Engineer: The target is a DUF7793 domain-containing protein from Flavobacteriaceae, possibly just one domain of it: MKKSFENSYATYSLVNNILCVSYKKGQLITLPAAKKIVSDRLRLQDHISLPVLCNISDFQYANYAARNYLAHTGSLLTQAVAIVCADIEQQSMSTYFIDVCVPSVPTRVFLDEPSAFQFLHNYKKVRL

The starting binder is a nanobody: EVQLVESGGGLVQAGGSLRLSCVASGITVGDAPLAWYRQPPGNERDWVATIEEDKTHYADSVKGRFTVSRDNAKNTLYLQMNSLEPEDTATYYCWDLIRRIWGQGTLVTVSS

Here is the predicted structure of the unmutated complex.
């Protein structure tokens, strides 16, 4: 599995068996973009289920079709999702997204990465 | 520059109704995902309702009592509040989901 990857919408990196996805600036995410984001994530994961950290500090907006896709079909091979926001306004937006889309996996919102990593550590696979 | 200006707040008796307005400039209300939030005295801002792509969503605490709508001719977002309770007392804010811009707020006080 590659340690990092980048496409037009996001950067992906693997940190201590947590997949970190950082959304790029200035993008309005529609359904085709959401499908690309998930397709590239799945390719990078190579059939390995991982907890995911989504950093949305630079994120602008995803429409309903994109959000619903990410919350359900797009949660394939995710054990849990932590959403990291830059400010309280993004926190409010992310809470709204969760309330409306009802993600298929445990999903929580944070204002800092350390708290998000702490939450996700509870979902890491036990290596044998 | 995008501006959102709320109005229509005031004092109302419990069980009463009130309609809030949010007049927008710099955006077209019919195209924008917009929301209502409220901040009770001494508390954080809470989500109330959202309208996007003509879909509406409501917080559980206001479902069945509050209705969000648009008037594209007036470039205005509305919040119709019915069956008001003292717990609805708050400053109500209009918010642009894309641009992340707040209005100035309008105070609603619900008396017993």
């Amino acid at each position: 599995m590659k340690k990092s990857f980048e496409n037009s919408y996001a950067t992906y990196s693997l940190v201590n068996n947590i997949l970190c996805v950082s959304y790029k600036k200035g993008q309005l995410i529609t359904l085709p973009a959401a499908k690309k984001i998930v397709s590239d994530r799945l390719r990078l994961q190579d059939h390995i289920s991982l907890p995911v950290l989504c950093n949305i500090s630079d994120f602008q907006y995803a429409n309903y079709a994109a959000r619903n896709y990410l919350a359900h079909t797009g949660s394939l091979l995710t054990q849990a999702v932590a959403i990291v926001c830059a400010d309280i306004e993004q926190q409010s937006m992310s809470t709204y997204f969760i309330d409306v889309c009802v993600p298929s996996v445990p999903t929580r919102v944070f204002l800092d990465e350390p708290s998000a990593f702490q939450f996700l550590h509870n979902y890491k696979k036990v290596r044998l | 520059e995008v501006q959102l200006v709320e109005s229509g707040g005031g004092l109302v008796q419990a069980g009463g109704s009130l309609r809030l307005s949010c007049v927008a400039s710099g955006i077209t209300v019919g195209d924008a995902p917009l929301a209502w939030y409220r901040q009770p005295p001494g508390n954080e801002r809470d989500w109330v309702a959202t309208i996007e792509e003509d879909k509406t969503h409501y917080a559980d605490s206001v479902k069945g009592r509050f209705t969000v709508s648009r008037d594209n001719a007036k470039n205005t977002l509305y919040l119709q509040m019915n069956s008001l309770e003292p717990e609805d007392t708050a400053t109500y804010y209009c918010w642009d989901l894309i641009r992340r811009i707040w209005g100035q707020g309008t105070l609603v006080t619900v008396s017993s």

How does it sit on the target?

Analyst: Every structure and outcome here is predicted, and none is measured. Numbering is sequential along each chain and follows no antibody scheme.

The binder's Pro33, Leu97 and Ile98 gather around target Tyr61, while its Trp47, Thr50, His57 and Leu97 meet target Tyr96. Binder Glu52 hydrogen-bonds to both tyrosines and forms a salt bridge with target Arg67. Binder Arg100 pairs with target Asp87, and binder Trp95 and Trp102 rest against target Glu89.

Engineer: Binder Pro33, in CDR1, lies against target Tyr61. Summarise what Pro33→Thr does to binding.

Analyst: Reduced binding is predicted. The design has no reliable pose, so contacts cannot explain why, though proline's rigidity may help shape the loop.

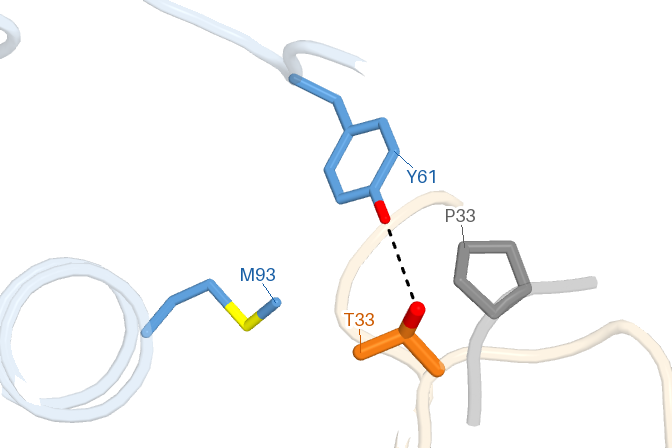
Pro33→Thr near target Tyr61 and Met93, with the old side chain gray, the new one orange and target residues blue. These views use one predicted model apiece and draw its polar contacts as dashes; the discussion ignores those that don't recur across predictions.

Engineer: Binder Glu52 in CDR2 links target Tyr61, Tyr96 and Arg67, and Leu97 in CDR3 touches both tyrosines. Say whether Glu52→Asp + Leu97→Phe raises binding.

Analyst: It doesn't; it lowers predicted binding. The pose is uncertain, and this design cannot separate the two substitutions. The starting design remains the current lead.

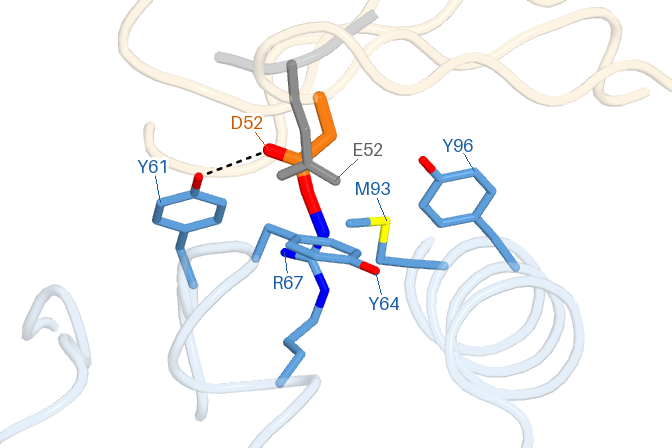
Glu52→Asp with target Tyr61, Arg67 and Tyr96.

Engineer: Binder His57, in CDR2, touches target Tyr96 and Val100. Can you tell me whether His57→Phe damages the interface?

Analyst: No, it is predicted to benefit binding, and this becomes the current lead. Phe57 keeps both contacts and adds target Tyr64, although binder Arg100 loses its salt bridge. A nonpolar ring probably suits this largely hydrophobic patch better than histidine's polar one.

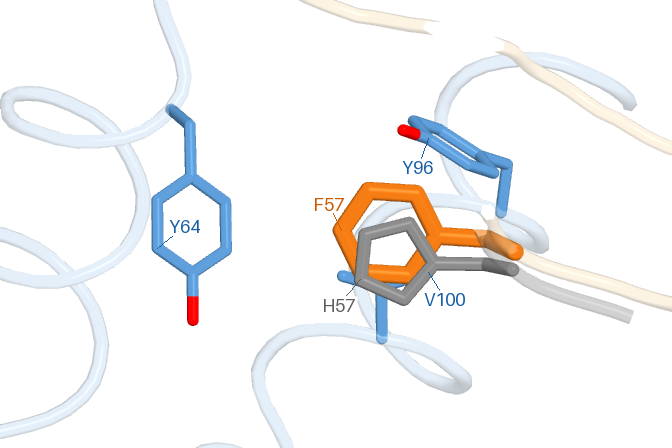
His57→Phe among target Tyr64, Tyr96 and Val100.

Engineer: In that lead's CDR3, Leu97 touches only target Tyr61, while Arg100 hydrogen-bonds to the backbone of target Phe59 and Gln60 and leans on target Gln90. What is the binding consequence of Leu97→Met + Arg100→His?

Analyst: Enhanced binding is predicted, so both are carried forward. Met97 spans target Tyr61 and Tyr96, and His100 rests on target Gln60 and bonds to its backbone. Binder Arg45 gains a backbone hydrogen bond with target Ser92 and binder Trp95 meets target Met93, while binder Glu52 loses its bond to target Tyr96. Methionine's flexible reach may help, but neither substitution can be credited alone.

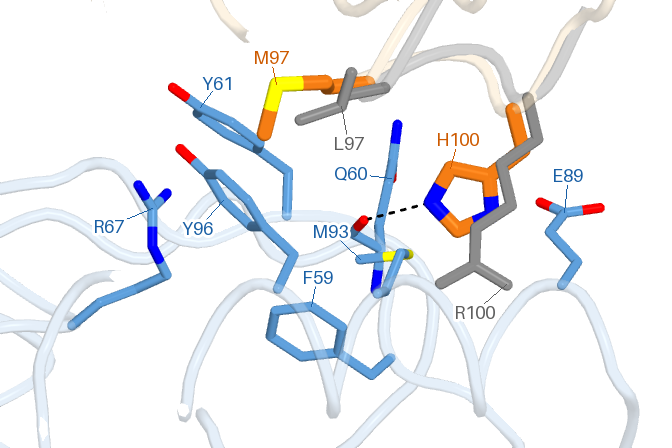
Leu97→Met + Arg100→His with target Phe59, Gln60, Tyr61 and Tyr96.

Engineer: Binder Thr50, in CDR2, sits against target Tyr96. Does Thr50→Val raise binding?

Analyst: It does, by a large predicted margin, making this the current lead. Val50 touches the same tyrosine, binder Glu52 regains its bond to it, and binder Trp47 gains a hydrogen bond to target Asp99. Replacing a hydroxyl with a methyl at nearly the same size probably gives the aromatic ring a better neighbour.

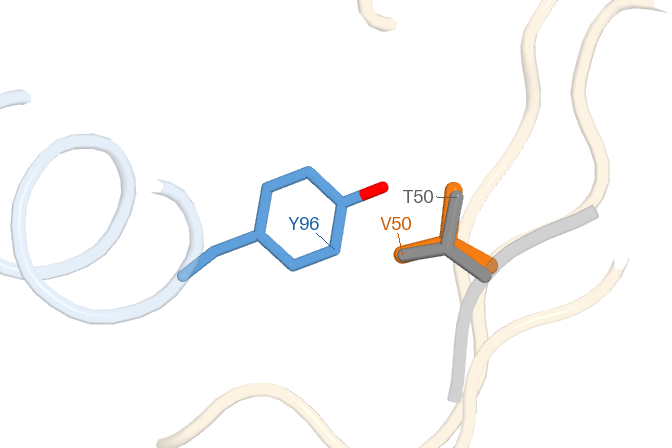
Thr50→Val beside target Tyr96.

Engineer: Binder Phe57 contacts target Tyr64, Tyr96 and Val100, and binder Met97 contacts target Tyr61 and Tyr96. Does Phe57→His + Met97→Leu damage the interface?

Analyst: Yes, predicted binding suffers greatly, so the current lead stands. His57 keeps only target Val100, and Leu97 only target Tyr61. Both let go of target Tyr96, which may explain the loss, though their shares are unknown.

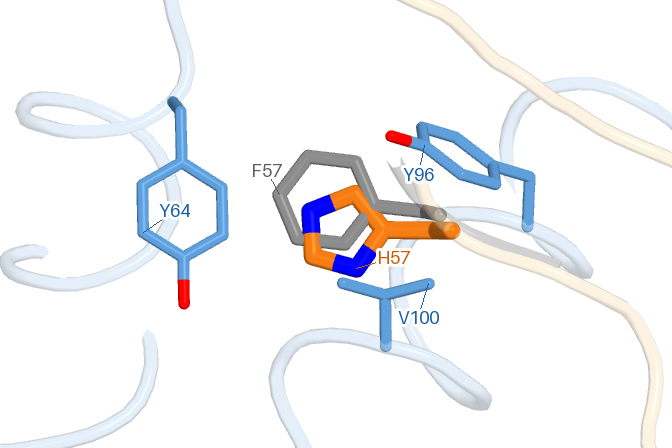
Phe57→His with target Tyr64, Tyr96 and Val100.

Engineer: Binder His100 now bonds to the backbone of target Gln60 and touches both that residue and target Met93. Summarise the effect of His100→Gly.

Analyst: Reduced binding is expected, and histidine stays. Gly100 makes no lasting contact with the target. Removing the side chain probably costs those interactions and may also loosen CDR3.

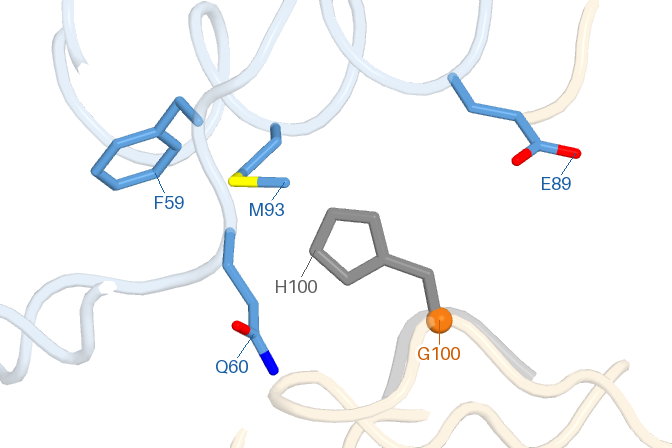
His100→Gly near target Phe59, Gln60 and Met93.

Engineer: Binder Ile98, in CDR3, lies on target Tyr61 and makes a backbone hydrogen bond with target Gln60. Say whether Ile98→Asp raises binding.

Analyst: It doesn't; predicted binding falls sharply. There is no dependable pose to inspect, but a carboxylate plausibly pays a high price for shedding water beside an aromatic ring.

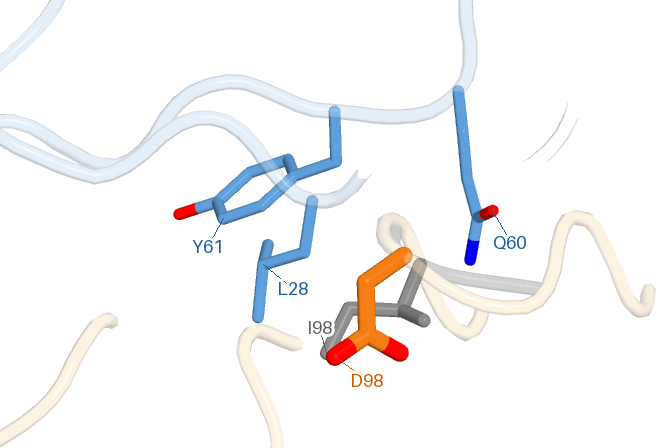
Ile98→Asp near target Leu28, Gln60 and Tyr61.

Engineer: With binder Ile98 still against target Tyr61, would Ile98→Val damage the interface?

Analyst: No, binding is predicted to hold. Val98 keeps the ring contact and the backbone bond, suggesting that isoleucine's extra carbon contributes little. With no clear gain, the current lead retains isoleucine.

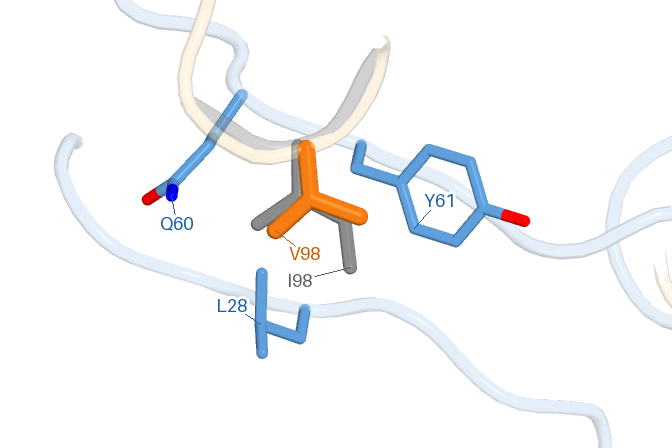
Ile98→Val near target Leu28, Gln60 and Tyr61.

Engineer: Binder Glu52 bonds to target Tyr61 and Tyr96 and pairs with target Arg67. What does Glu52→Asp do on its own?

Analyst: Greatly reduced binding is predicted. Asp52 keeps the salt bridge and the bond to target Tyr61 but misses target Tyr96. Binder Arg45 also loses target Ser92, and binder His100 loses target Met93. The charge is unchanged, so the shorter reach is the likely problem.

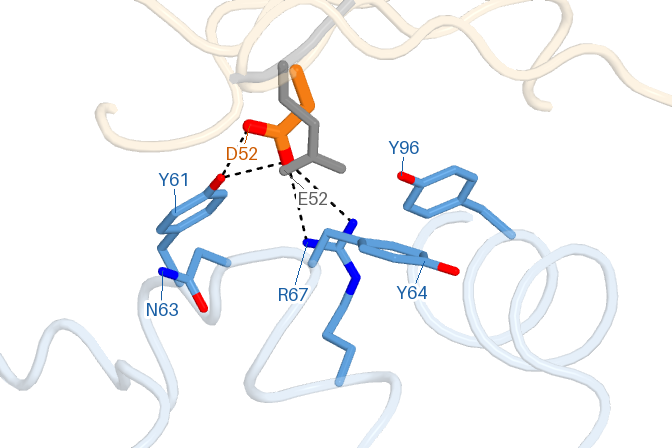
Glu52→Asp among target Tyr61, Tyr64, Arg67 and Tyr96.

Engineer: Starting again from glutamate and its three partners, does Glu52→Ala raise binding?

Analyst: It doesn't; computed binding drops steeply, and glutamate stays. No trustworthy pose emerges. Alanine's side chain can form neither hydrogen bonds nor a salt bridge, so that polar network is presumably lost.

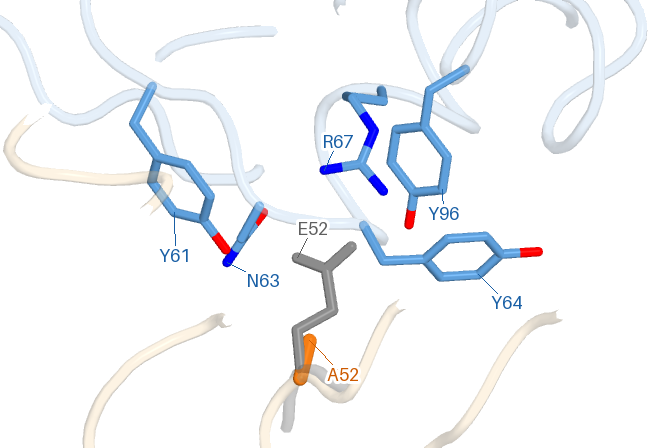
Glu52→Ala laid onto the earlier design's pose, with target Tyr61, Arg67 and Tyr96.

Engineer: Binder Pro33 still rests on target Tyr61. Can you tell me whether Pro33→Leu harms the interface?

Analyst: Yes, binding is expected to suffer, so proline remains. Leu33 touches that tyrosine too, but binder Arg45 loses its bond with target Ser92, and binder His100 no longer rests against target Gln60. Proline's compact ring may help seat the wider interface.

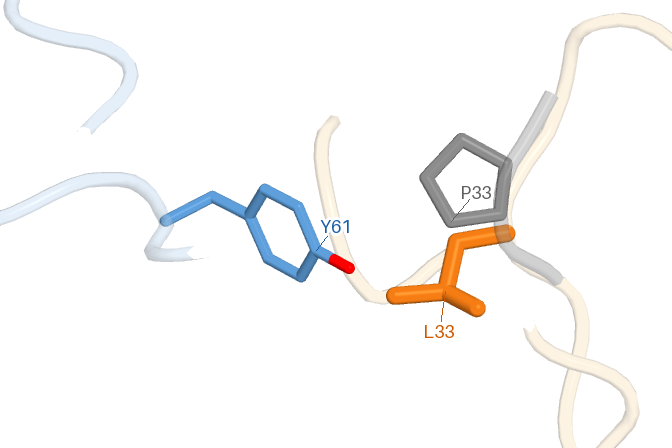
Pro33→Leu beside target Tyr61.

Engineer: Binder Val50 touches only target Tyr96. Summarise the consequence of Val50→Tyr.

Analyst: Much weaker predicted binding, so valine stays. Tyr50 reaches target Met93, Tyr96 and Phe97, and new hydrogen bonds appear elsewhere. However, binder Tyr37 and Arg45 lose target Ser92, and binder Trp47 loses its bond to target Asp99. The bulky ring probably makes its own contacts at the framework's expense.

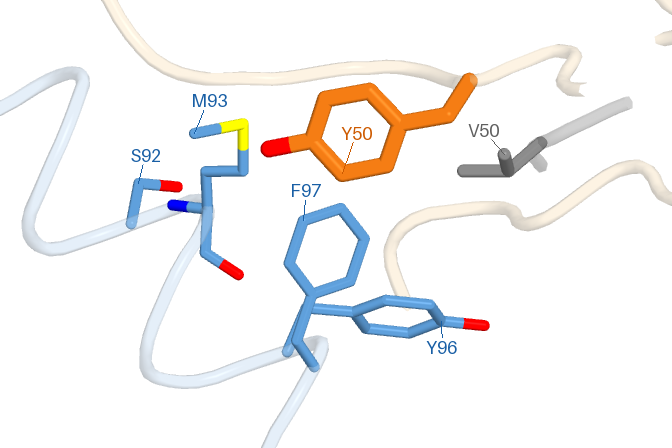
Val50→Tyr with target Ser92, Met93, Tyr96 and Phe97.

Engineer: Binder Met97 spans target Tyr61 and Tyr96, while binder Ile98 engages target Gln60 and Tyr61. Say whether Met97→Val + Ile98→Asn raises binding.

Analyst: It doesn't; modelled binding is far lower, and neither is kept. The pose is too uncertain to show why. Shortening one side chain and making its neighbour polar may strip hydrophobic cover from the tyrosines, but either change could dominate.

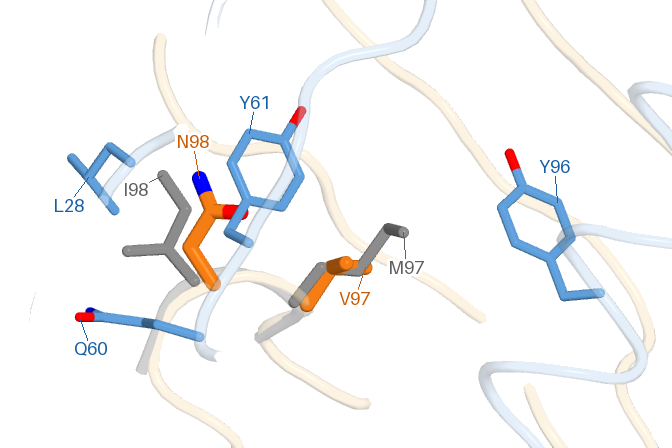
Met97→Val + Ile98→Asn laid onto the earlier design's pose, with target Gln60, Tyr61 and Tyr96.

Engineer: Binder Phe57 sits among target Tyr64, Tyr96 and Val100. Would Phe57→Leu damage the interface?

Analyst: Yes, predicted binding suffers badly, and phenylalanine stays. Leu57 only grazes target Val100 and leaves both tyrosines, while binder His100 loses target Met93. Hydrophobicity alone seems insufficient here; the breadth of a flat ring probably matters too.

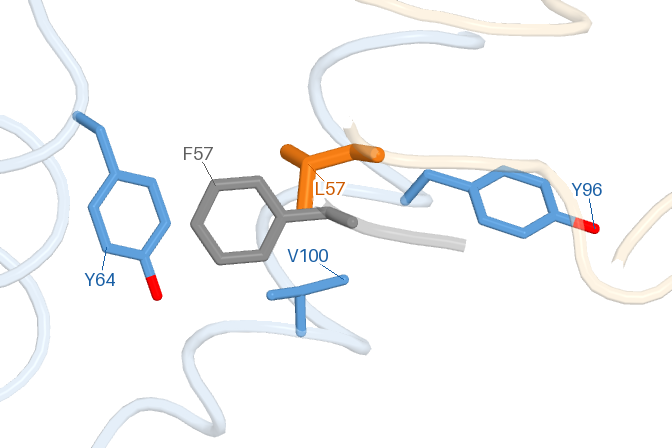
Phe57→Leu among target Tyr64, Tyr96 and Val100.

Engineer: Binder Met97 lies against target Tyr61 and Tyr96. What is the binding consequence of Met97→Trp?

Analyst: Reduced binding is predicted, leaving the current lead unchanged. Trp97 keeps both tyrosines and reaches target Met93, but binder Trp95 loses that same residue. The rigid indole may be crowding its neighbour, trading one contact for another.

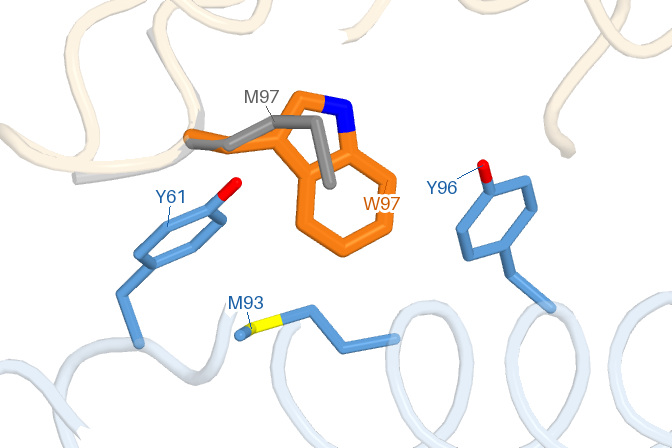
Met97→Trp with target Tyr61, Met93 and Tyr96.

Engineer: Binder Pro33 meets target Tyr61, and binder Phe57 meets target Tyr64, Tyr96 and Val100. Does Pro33→Tyr + Phe57→Met raise binding?

Analyst: It doesn't; it lowers predicted binding greatly. The pose shifts, placing Tyr33 against target Leu28, Tyr61 and Asn63, and Met57 against target Phe97. Binder Tyr37 and Arg45 move from target Ser92 to Glu89, and binder Trp47 loses its bond to target Asp99. Added bulk at one position, the missing ring at the other, or both could be responsible.

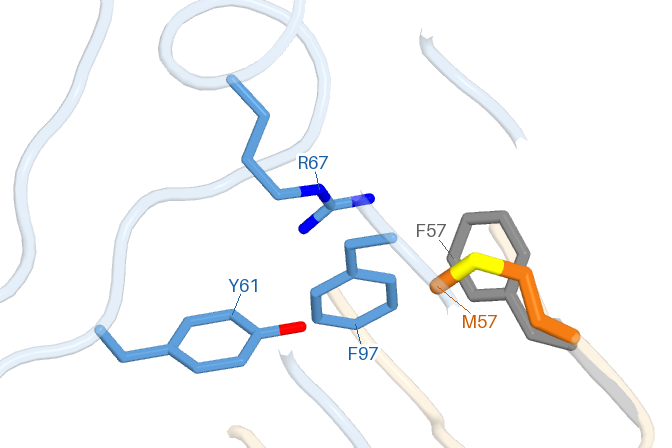
Phe57→Met with the old binder laid onto the new pose, near target Tyr61, Arg67 and Phe97.

Engineer: Which design is best overall?

Analyst: The one carrying Thr50→Val + His57→Phe + Leu97→Met + Arg100→His. Its interface is confidently modelled, and it is predicted to bind far better than the start.

Its sequence is: EVQLVESGGGLVQAGGSLRLSCVASGITVGDAPLAWYRQPPGNERDWVAVIEEDKTFYADSVKGRFTVSRDNAKNTLYLQMNSLEPEDTATYYCWDMIRHIWGQGTLVTVSS

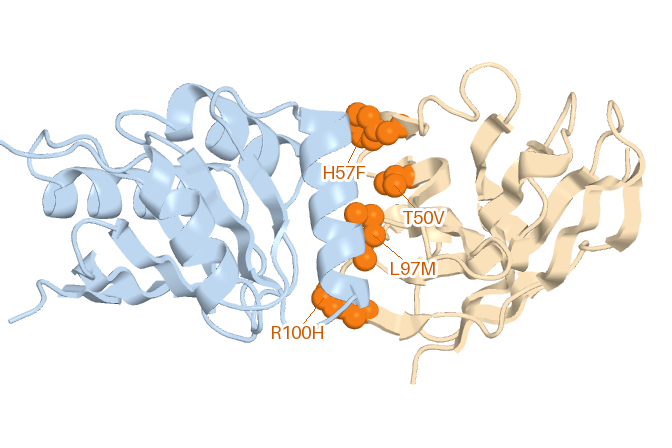
The whole final complex, with the target pale blue, the binder pale orange and side chains that differ from the start as orange spheres.

Engineer: What does this target want from a binder?

Analyst: The predictions favor a close hydrophobic fit around target Tyr61 and Tyr96, with binder Glu52 long enough to bond to both while pairing with target Arg67. Around that glutamate, they favor a small nonpolar valine at binder position 50, a nonpolar aromatic ring at 57 and proline at 33.

In CDR3, they favor isoleucine or valine at 98, along with flexible methionine at 97 and histidine at 100, which bonds to the backbone of target Gln60. The advantage of those two over the starting residues is shown only as a pair. The framework appears to contribute as well, with binder Tyr37 and Arg45 at target Ser92, Trp47 at target Asp99 and Trp102 at target Glu89.

The predictions argue against shortening binder position 52, losing the ring at 57, putting aspartate at 98, removing the side chain at 100, or placing large rings at 50 or 97. A bigger side chain can touch more of this target and still lower predicted binding, probably by displacing contacts that other residues already make.